Target, a hemerythrin-like domain-containing protein from Pseudomonadota: MLLTQPLGQLATRIAGATAVFHQFKLDFCCGGQQSLGEAIAKRGLNQQEVLQALENLQHQKDPAINWHAEPAPKLIDYILVNFHQKHRQQLPELIRLAKRVETVHGDSPDCPHGLAAHLHDMQQELESHMLKEEQILFPMLRQGIYPYGPISVMLEEHQEHGDALKKLDELSFEQQLPLGACNTWTALYLGLKELKEDLMQHILLENEILFVEPTKPGHGEQHCCGSCQ

Starting binder, an 84-residue minibinder: NELERKLRELRARIREEIEESDDDDDEEEEEFRRAFKQVIERLEFIEAAVKSGGVNQEMIESVVKKLMDIFERLIELKARLRAQ

Computed backbone of the complex, before any changes:
Amino acid sequence: MLLTQPLGQLATRIAGATAVFHQFKLDFCCGGQQSLGEAIAKRGLNQQEVLQALENLQHQKDPAINWHAEPAPKLIDYILVNFHQKHRQQLPELIRLAKRVETVHGDSPDCPHGLAAHLHDMQQELESHMLKEEQILFPMLRQGIYPYGPISVMLEEHQEHGDALKKLDELSFEQQLPLGACNTWTALYLGLKELKEDLMQHILLENEILFVEPTKPGHGEQHCCGSCQ
Amino acid sequence: NELERKLRELRARIREEIEESDDDDDEEEEEFRRAFKQVIERLEFIEAAVKSGGVNQEMIESVVKKLMDIFERLIELKARLRAQ
């Protein structure tokens, strides 16, 4: 039953689910442990509408890459190229655009005041986060070593990134452009949406797949011995 | 434990630099203070990895050497900017 499954698992197992979750503003990355049914109720959404959208996806061909079936080194390489590199390119431009919008349109009641400073803070925190992964955690994961302490720190930082995305939405009025917005303002808000989607996907893949230690065959854990805590 | 002692000594050096940069409220000093704090955070992350076990000694020593180089470079840049 879809309703009892966590958002993060649905997002990683149904091709296109993240687009549906974005449409309904469901937090599938940092809120990924919440069941679909609970998330729908919490948001006051129409349950049938959300279920229909997800069921439509399950009838489509050409599923996305099943990262659950891929080895950790391949997922690491994918994350480094598609998220770590990309974020480093996205943020300097977004900061420049935000500074320009705040300078030129500072007298507008719709001006996203404080956005450039917030993006700069996000850039600093994200760079520090990614360096810890690149220099220390990812090399350990490539070797099959899943260190509890470092992983816990990264998961906590992902929550902070999720909070930063909420503040980004607040400062930018959820990227709703005012009537007559200039091209710079439009480019800024489109880029913010892209950054948000990329960062949420980045966090999702790490939380649900990369940071989860694979079950080792032959250790008896498959027999549900009941001694695990 | 030689590695853990080395890490503690490096952390102490960096914290001293953060405290010594606690003077004016200009933006350059705040950026250096933030950079030094980030080096501290990476050292603490390394310590957590070592405590968890299974770390490759040569990998950790390489990362610590790179962090030390970054720290020394930050001190050098700070000194040059203050001389201007």
């Amino acid at each position: 039953m879809l309703l009892t499954q966590p958002l993060g698992q649905l997002a990683t197992r149904i091709a296109g689910a993240t687009a549906v979750f974005h449409q309904f503003k469901l937090d599938f990355c940092c809120g990924g442990q919440q069941s679909l049914g609970e998330a729908i109720a919490k948001r006051g959404l129409n349950q049938q509408e959300v279920l229909q959208a997800l069921e439509n996806l399950q009838h489509q061909k050409d599923p996305a890459i099943n990262w659950h079936a891929e080895p950790a080194p391949k997922l690491i390489d994918y994350i480094l190229v598609n998220f770590h590199q990309k974020h480093r390119q996205q943020l300097p431009e977004l900061i420049r655009l935000a500074k320009r919008v705040e300078t030129v349109h500072g007298d507008s009641p719709d001006c996203p005041h404080g956005l450039a400073a917030h993006l700069h803070d996000m850039q600093q925190e994200l760079e520090s986060h990614m360096l810890k992964e690149e220099q220390i955690l990812f090399p350990m994961l490539r070797q099959g070593i899943y260190p509890y302490g470092p992983i816990s720190v990264m998961l906590e930082e992902h929550q902070e990134h999720g909070d930063a995305l909420k503040k980004l939405d607040e400062l930018s009025f959820e990227q709703q452009l005012p009537l007559g917005a200039c091209n710079t303002w439009t480019a800024l808000y489109l880029g913010l949406k892209e950054l948000k989607e990329d960062l949420m996907q980045h966090i999702l893949l790490e939380n649900e797949i990369l940071f989860v230690e694979p079950t080792k065959p032959g250790h008896g854990e498959q027999h549900c011995c009941g001694s695990c805590q | 434990n030689e590695l853990e002692r080395k890490l503690r000594e490096l952390r102490a050096r960096i914290r001293e630099e953060i405290e010594e940069s606690d003077d004016d409220d200009d933006e350059e000093e705040e950026e250096f203070r933030r950079a030094f704090k980030q080096v501290i955070e990476r050292l603490e992350f390394i310590e957590a990895a070592v405590k968890s076990g299974g770390v490759n000694q040569e990998m950790i020593e390489s990362v610590v050497k790179k962090l030390m180089d970054i720290f020394e470079r930050l001190i050098e840049l700070k000194a040059r900017l203050r001389a201007q």

The site is largely helical. It runs from a polar stretch (H120, Q124, E127, S128) past L131, K132 and Q135 to a hydrophobic patch (I136, P139, M140, P150, V153, M154), bordered by loop residues I145 and P147. The binder meets it with helix 2 (including positions 34 to 52), the following loop and helix 3. Residues numbered 120 and above are the target's; lower numbers are the binder's. All structures and binding changes described here are computational predictions, not observations.

Step 1 is Q38H. Q38 rests on S128 and hydrogen-bonds to the backbone of Q124. The variant is a better predicted binder and becomes the best design so far. H38 lies against Q124, E125 and S128 and hydrogen-bonds to E125, while E31 gains a hydrogen bond to H120. A flat, polar ring probably suits this stretch because it can both pack and hydrogen-bond.

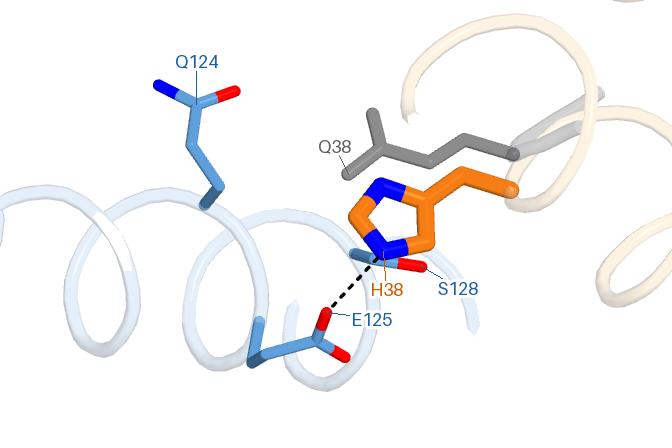
Q38H beside target Q124, E125 and S128, with the old side chain gray, the new one orange and target residues blue. The close-ups each come from a single predicted structure, whose polar contacts are dashed; the text follows the consensus of the predictions, so the two can differ.

Step 2 combines F45H, A48G and A49L. F45 sits among K132, I136, L137, P150, V153 and M154; A48 touches P150, and A49 grazes I136, M140 and P150. Predicted binding is far weaker, and no reliable pose emerges. A polar ring in the hydrophobic patch, a helix-loosening glycine and crowding at 49 could each contribute.

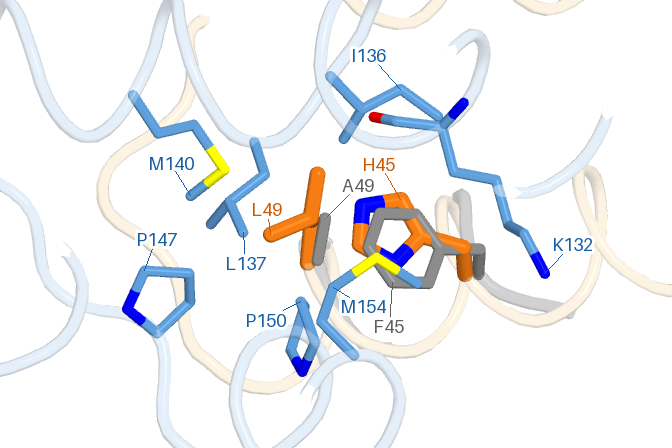
F45H and A49L overlaid on the earlier pose, near I136, M140, P150 and M154.

Step 3 makes F45L, A49V and V55T, changing the patch's central residue, the lightly touching A49 and a loop valine that rests on M140. Predicted affinity decreases sharply. L45 keeps all of the phenylalanine's partners but L137, and V49 reaches M140 and P150. T55 loses steady contact, and the salt bridge from R34 to D121 disappears. Added bulk at 49 or polarity at 55 may be responsible.

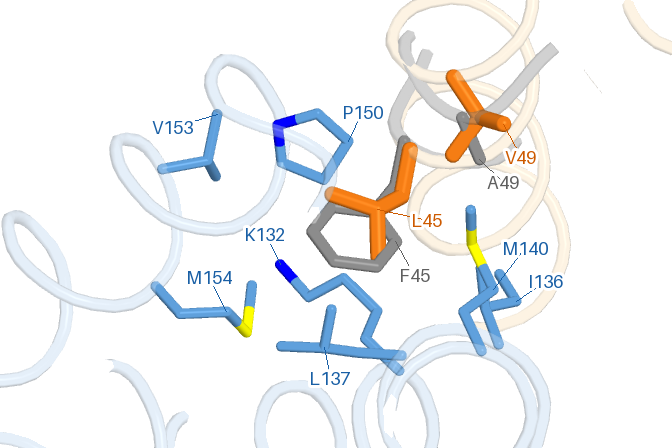
F45L and A49V with I136, L137, M140 and P150.

Step 4 brings E41I, S52T and V55I. E41 lies near the like charges of E125 and E157, S52 touches P147, and V55 touches M140. The variant is predicted to bind much worse and cannot be placed with confidence. Any relief of charge repulsion is apparently outweighed, perhaps by larger branched side chains near the target's loop.

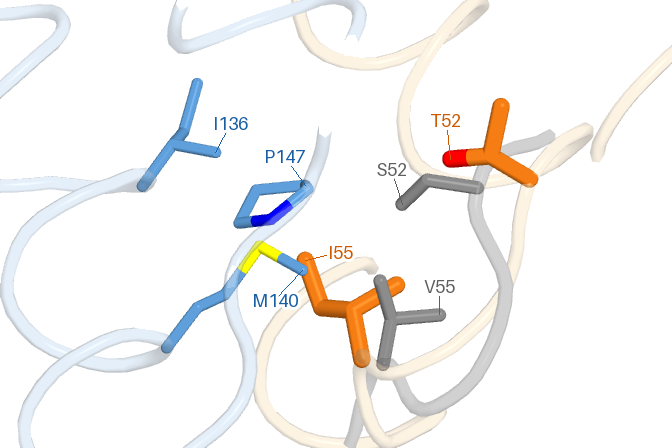
S52T and V55I overlaid on the earlier pose, near I136, M140 and P147.

Step 5 tests R34H, A48G and S52I. R34 pairs with D121 and leans on Q124, while A48 and S52 touch P150 and P147, respectively. Predicted binding is weaker. H34 keeps only Q124, G48 has no stable partner, and I52 moves to Y148 and G149. Losing the salt bridge and the alanine's packing plausibly costs more than isoleucine adds.

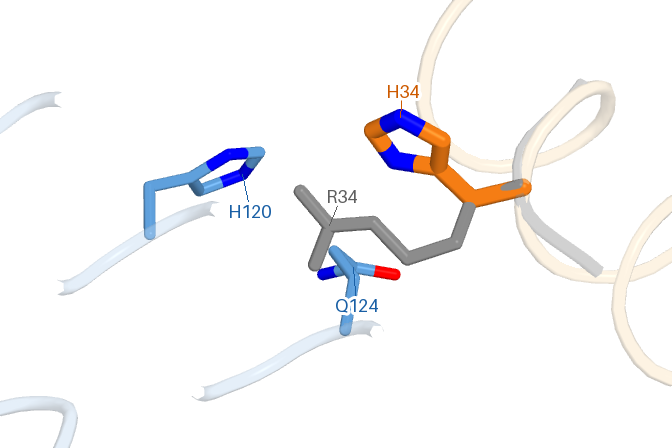
R34H near H120 and Q124, with the old binder overlaid on the new pose.

Step 6 introduces R34Y, R42A and G54P. Besides the D121 partner, this replaces R42, which lies along L131 and K132, and G54, which skims I145. The result is a much poorer predicted binder. P54 settles against I145, but Y34 only brushes Q124 and E125, and A42 no longer reaches the target. Removing both arginines probably leaves this part of helix 2 poorly supported.

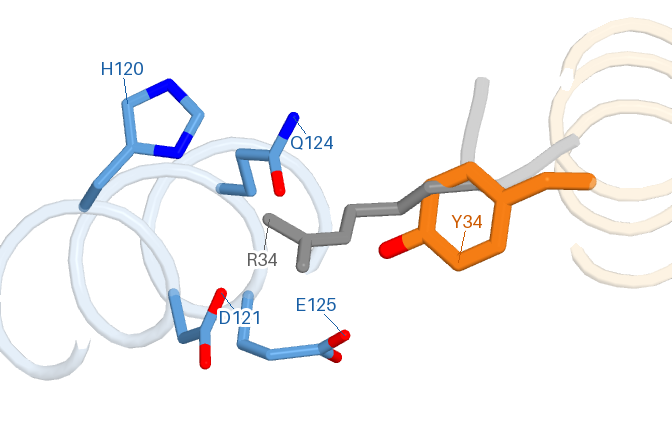
R34Y with H120, D121, Q124 and E125.

Step 7 makes R34Y alone, again replacing the arginine that meets D121 and Q124. Predicted affinity decreases. Y34 packs against Q124 but cannot form a salt bridge, which likely explains the loss in this background.

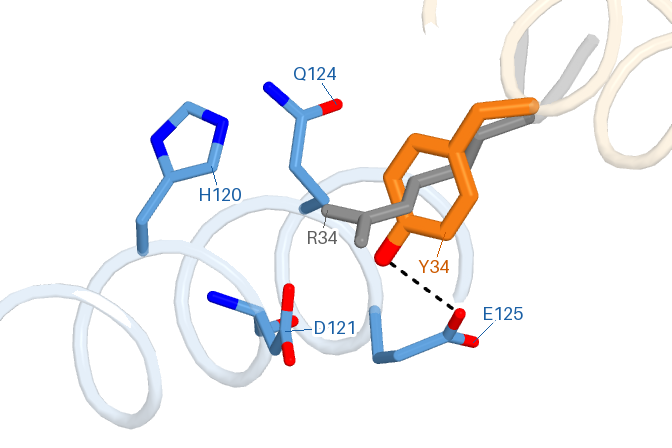
R34Y as a single change, beside H120, D121, Q124 and E125.

Step 8 combines H38N, G54P and M59L. H38 contacts Q124, E125 and S128, G54 skims I145, and M59 rests on P139. This design is predicted to bind worse. L59 retains P139 and P54 still only skims I145, whereas N38 hardly reaches S128 and R34 loses its salt bridge. The missing histidine ring is a plausible cause, though it is not isolated.

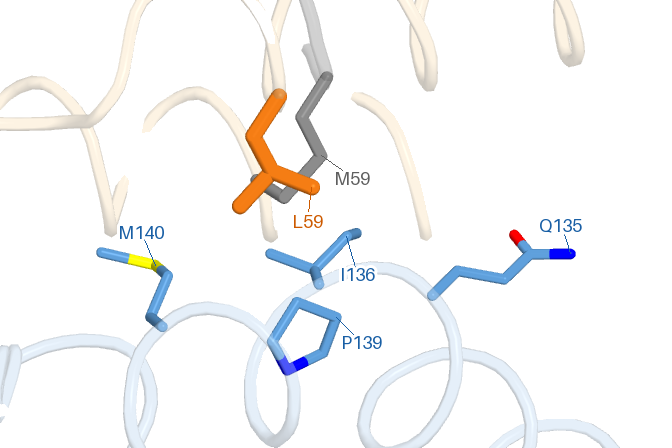
M59L with Q135, I136, P139 and M140.

Step 9 makes E41D, R42K and F45W, at the acid near E125 and E157, the arginine on L131 and K132, and the center of the patch. Predicted binding is much weaker, with no dependable pose. Charges are conserved, so shape may be the problem: tryptophan could be too large, or the shorter charged side chains could fit poorly.

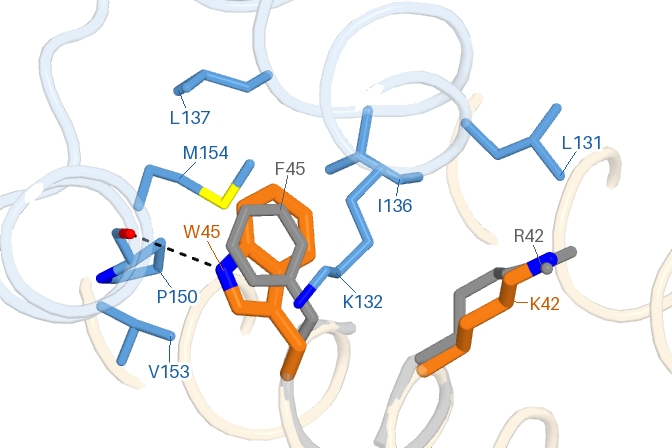
F45W and R42K with L131, K132, I136 and V153.

Step 10 applies H38F, F45M and A48S. H38 hydrogen-bonds to E125, F45 fills the patch, and A48 touches P150. Predicted affinity falls steeply, and the binder's placement is uncertain. Phenylalanine cannot make the histidine's hydrogen bond, methionine is more flexible than a ring, and serine puts a hydroxyl near proline; any of these might matter.

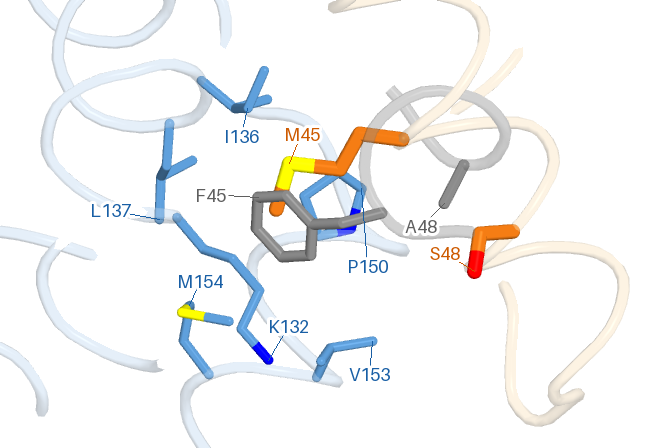
F45M and A48S with I136, P150, V153 and M154.

Step 11 joins R34H, E41D and F45H, replacing the D121 partner, the acid near E125 and E157, and the ring against I136 and V153. The variant is a far poorer predicted binder and lacks a trustworthy pose. As in step 2, histidine at 45 may be too polar, although the other changes confound this reading.

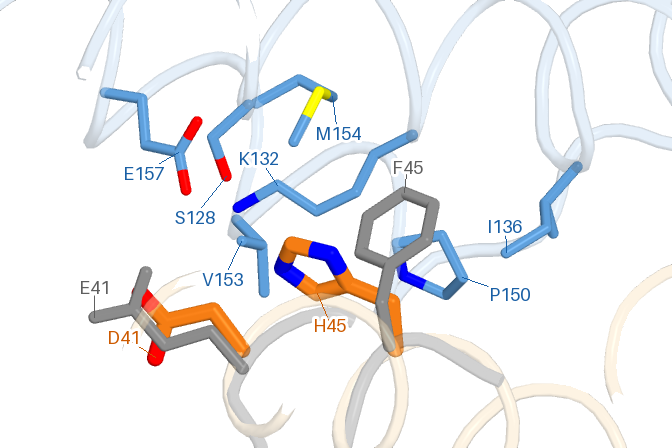
F45H and E41D overlaid on the earlier pose, near S128, K132, I136 and E157.

Step 12 uses R34S, A49M and V55M. R34 pairs with D121, A49 grazes the patch, and V55 rests on M140. Predicted binding weakens. S34 hydrogen-bonds to Q124, M49 packs against I136, M140 and P150, and M55 keeps M140. The extra hydrophobic contact seemingly fails to offset the lost salt bridge and the lost hydrogen bonds of E31 to H120 and H38 to E125.

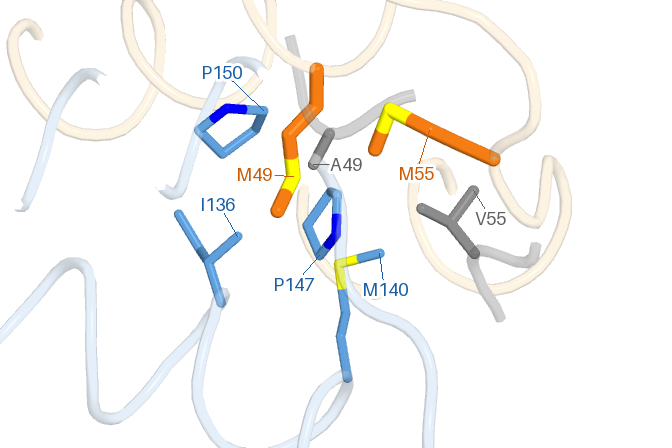
A49M and V55M with I136, M140, P147 and P150.

Step 13 is S52K, at the serine touching P147. The variant is predicted to bind far worse. K52 lies against G149, the pose shifts, and the distant links from R34 to D121 and H38 to E125 break. A long, charged side chain here probably forces the binder to reseat itself.

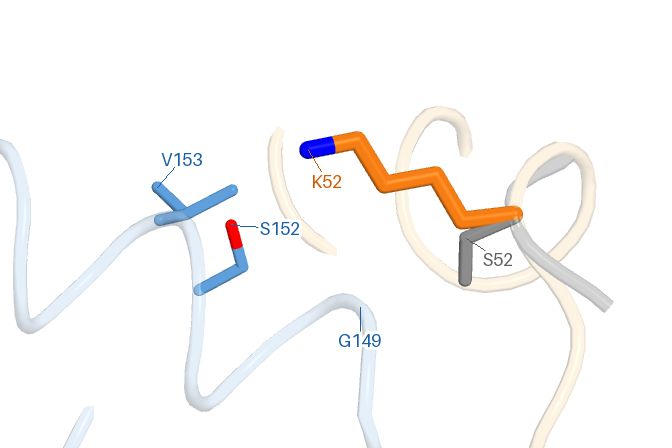
S52K near G149, S152 and V153, with the old binder overlaid on the new pose.

Step 14 is A79R, at a helix 3 position with no lasting target contact. Predicted affinity is essentially unchanged, as expected given that R79 also stays clear of the target. The step 1 design remains the best so far.

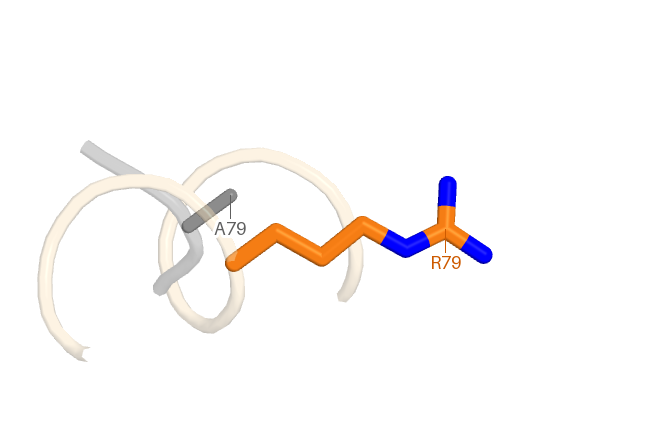
A79R, with no target residue near enough to draw.

Step 15 combines R34Y, F45L and R82E. R34 meets D121 and Q124, F45 occupies the patch, and R82 has no steady partner. Predicted affinity increases, and this becomes the best design so far. Y34 packs against H120 and Q124, L45 keeps the patch apart from L137, and E82 remains off the interface. H38 trades its bond to E125 for hydrogen bonds to Q124 and packing against E127, and E41 no longer sits close to E125. Since R34Y alone and F45L with other partners both lowered predicted affinity, the gain likely depends on the combination. Leucine may let helix 2 settle in a way that suits tyrosine, but no single change can be credited.

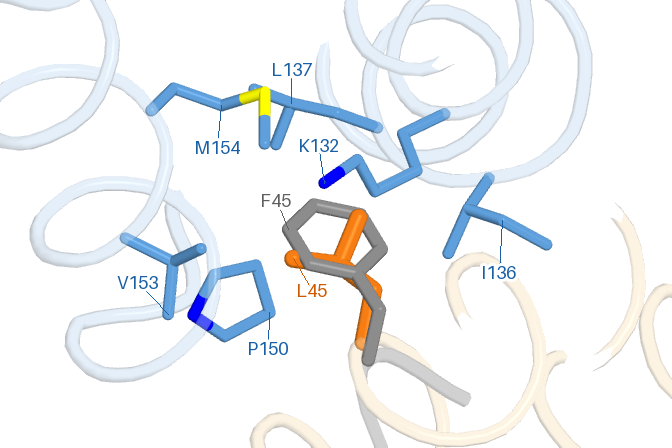
F45L with K132, I136, L137, P150, V153 and M154.

Step 16 makes E41W, L45I and A49L in this new background, where E41 hydrogen-bonds to S128, L45 fills the patch and A49 touches P150. Predicted binding is far weaker, and no convincing pose is found. Tryptophan removes the carboxylate that bonded to S128, while the other changes may crowd the patch.

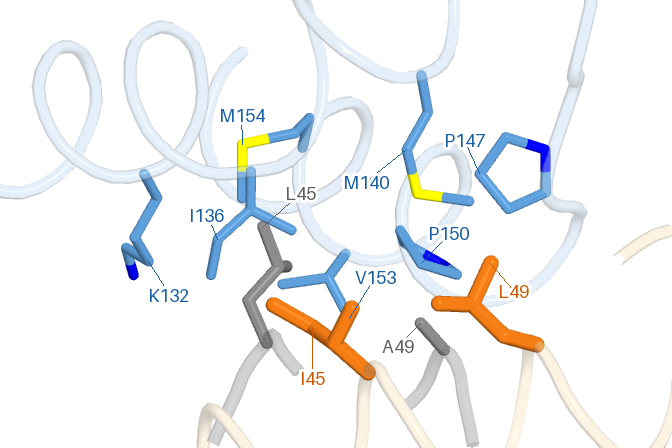
L45I and A49L with I136, M140, P150 and V153.

Step 17 is V55Q. V55 nestles among M140, I145 and P147. The variant is a poorer predicted binder. Q55 only grazes I145, and new contacts from A49 to M140 and M59 to I145 do not compensate. This nonpolar corner appears ill suited to an amide.

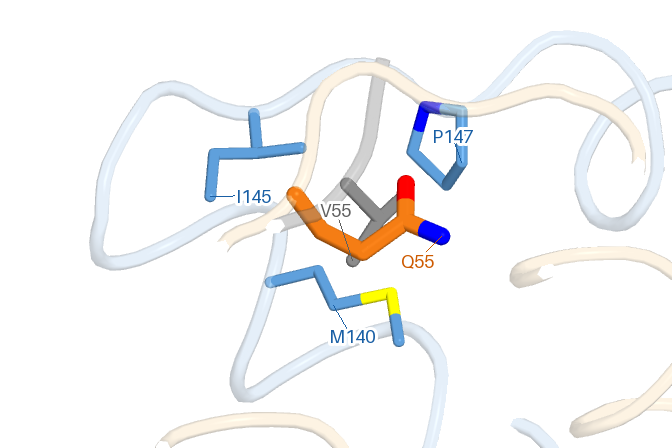
V55Q with M140, I145 and P147.

Step 18 brings A48D, L67M and I70L. A48 lightly touches G149, P150 and V153, while L67 and I70 skim Q135. Predicted affinity decreases greatly. D48 presses against G149 and P150, M67 still skims Q135, and L70 loses contact. E41 gains a salt bridge to K132, but Y34 leaves H120 and H38 loses its hydrogen bonds to Q124. A charge against the nonpolar patch is the likeliest cause, though it is not tested alone.

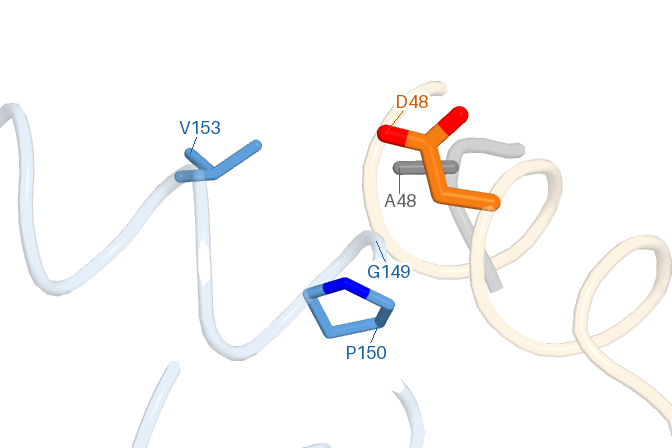
A48D with G149, P150 and V153.

The best design overall comes from step 15 and carries R34Y, Q38H, F45L and R82E. It has a confidently modelled interface and is predicted to bind far better than the start.

Final binder: NELERKLRELRARIREEIEESDDDDDEEEEEFRYAFKHVIERLELIEAAVKSGGVNQEMIESVVKKLMDIFERLIELKARLEAQ

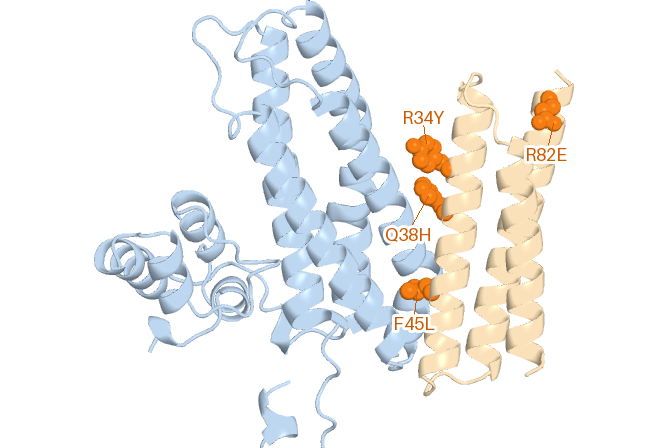
The final complex, with the target pale blue, the binder pale orange and the changed side chains as orange spheres.

For this target, the predictions favor a helix 2 that matches both the polar stretch and the hydrophobic patch. On the polar side, they favor histidine at 38 for packing and hydrogen bonding at Q124. The best design also has E41 bonding to S128, and the long R42 lying across L131, K132 and I136 while bonding to Q135. Position 34 depends on context: arginine is preferred alongside F45, whereas tyrosine does well together with L45 and E82.

On the patch, the predictions favor leucine or phenylalanine at 45, supported by I46 and V63 on I136 and M59 near M140. They favor small residues at 48, 49 and 52, and a compact hydrophobic valine at 55. The clearest things to avoid are lysine at 52, glutamine at 55 and tyrosine at 34 as a lone change. Polar or oversized residues at 45, charge at 48 and bulk at 49 also accompany weaker predicted binding, although that evidence comes only from combined changes.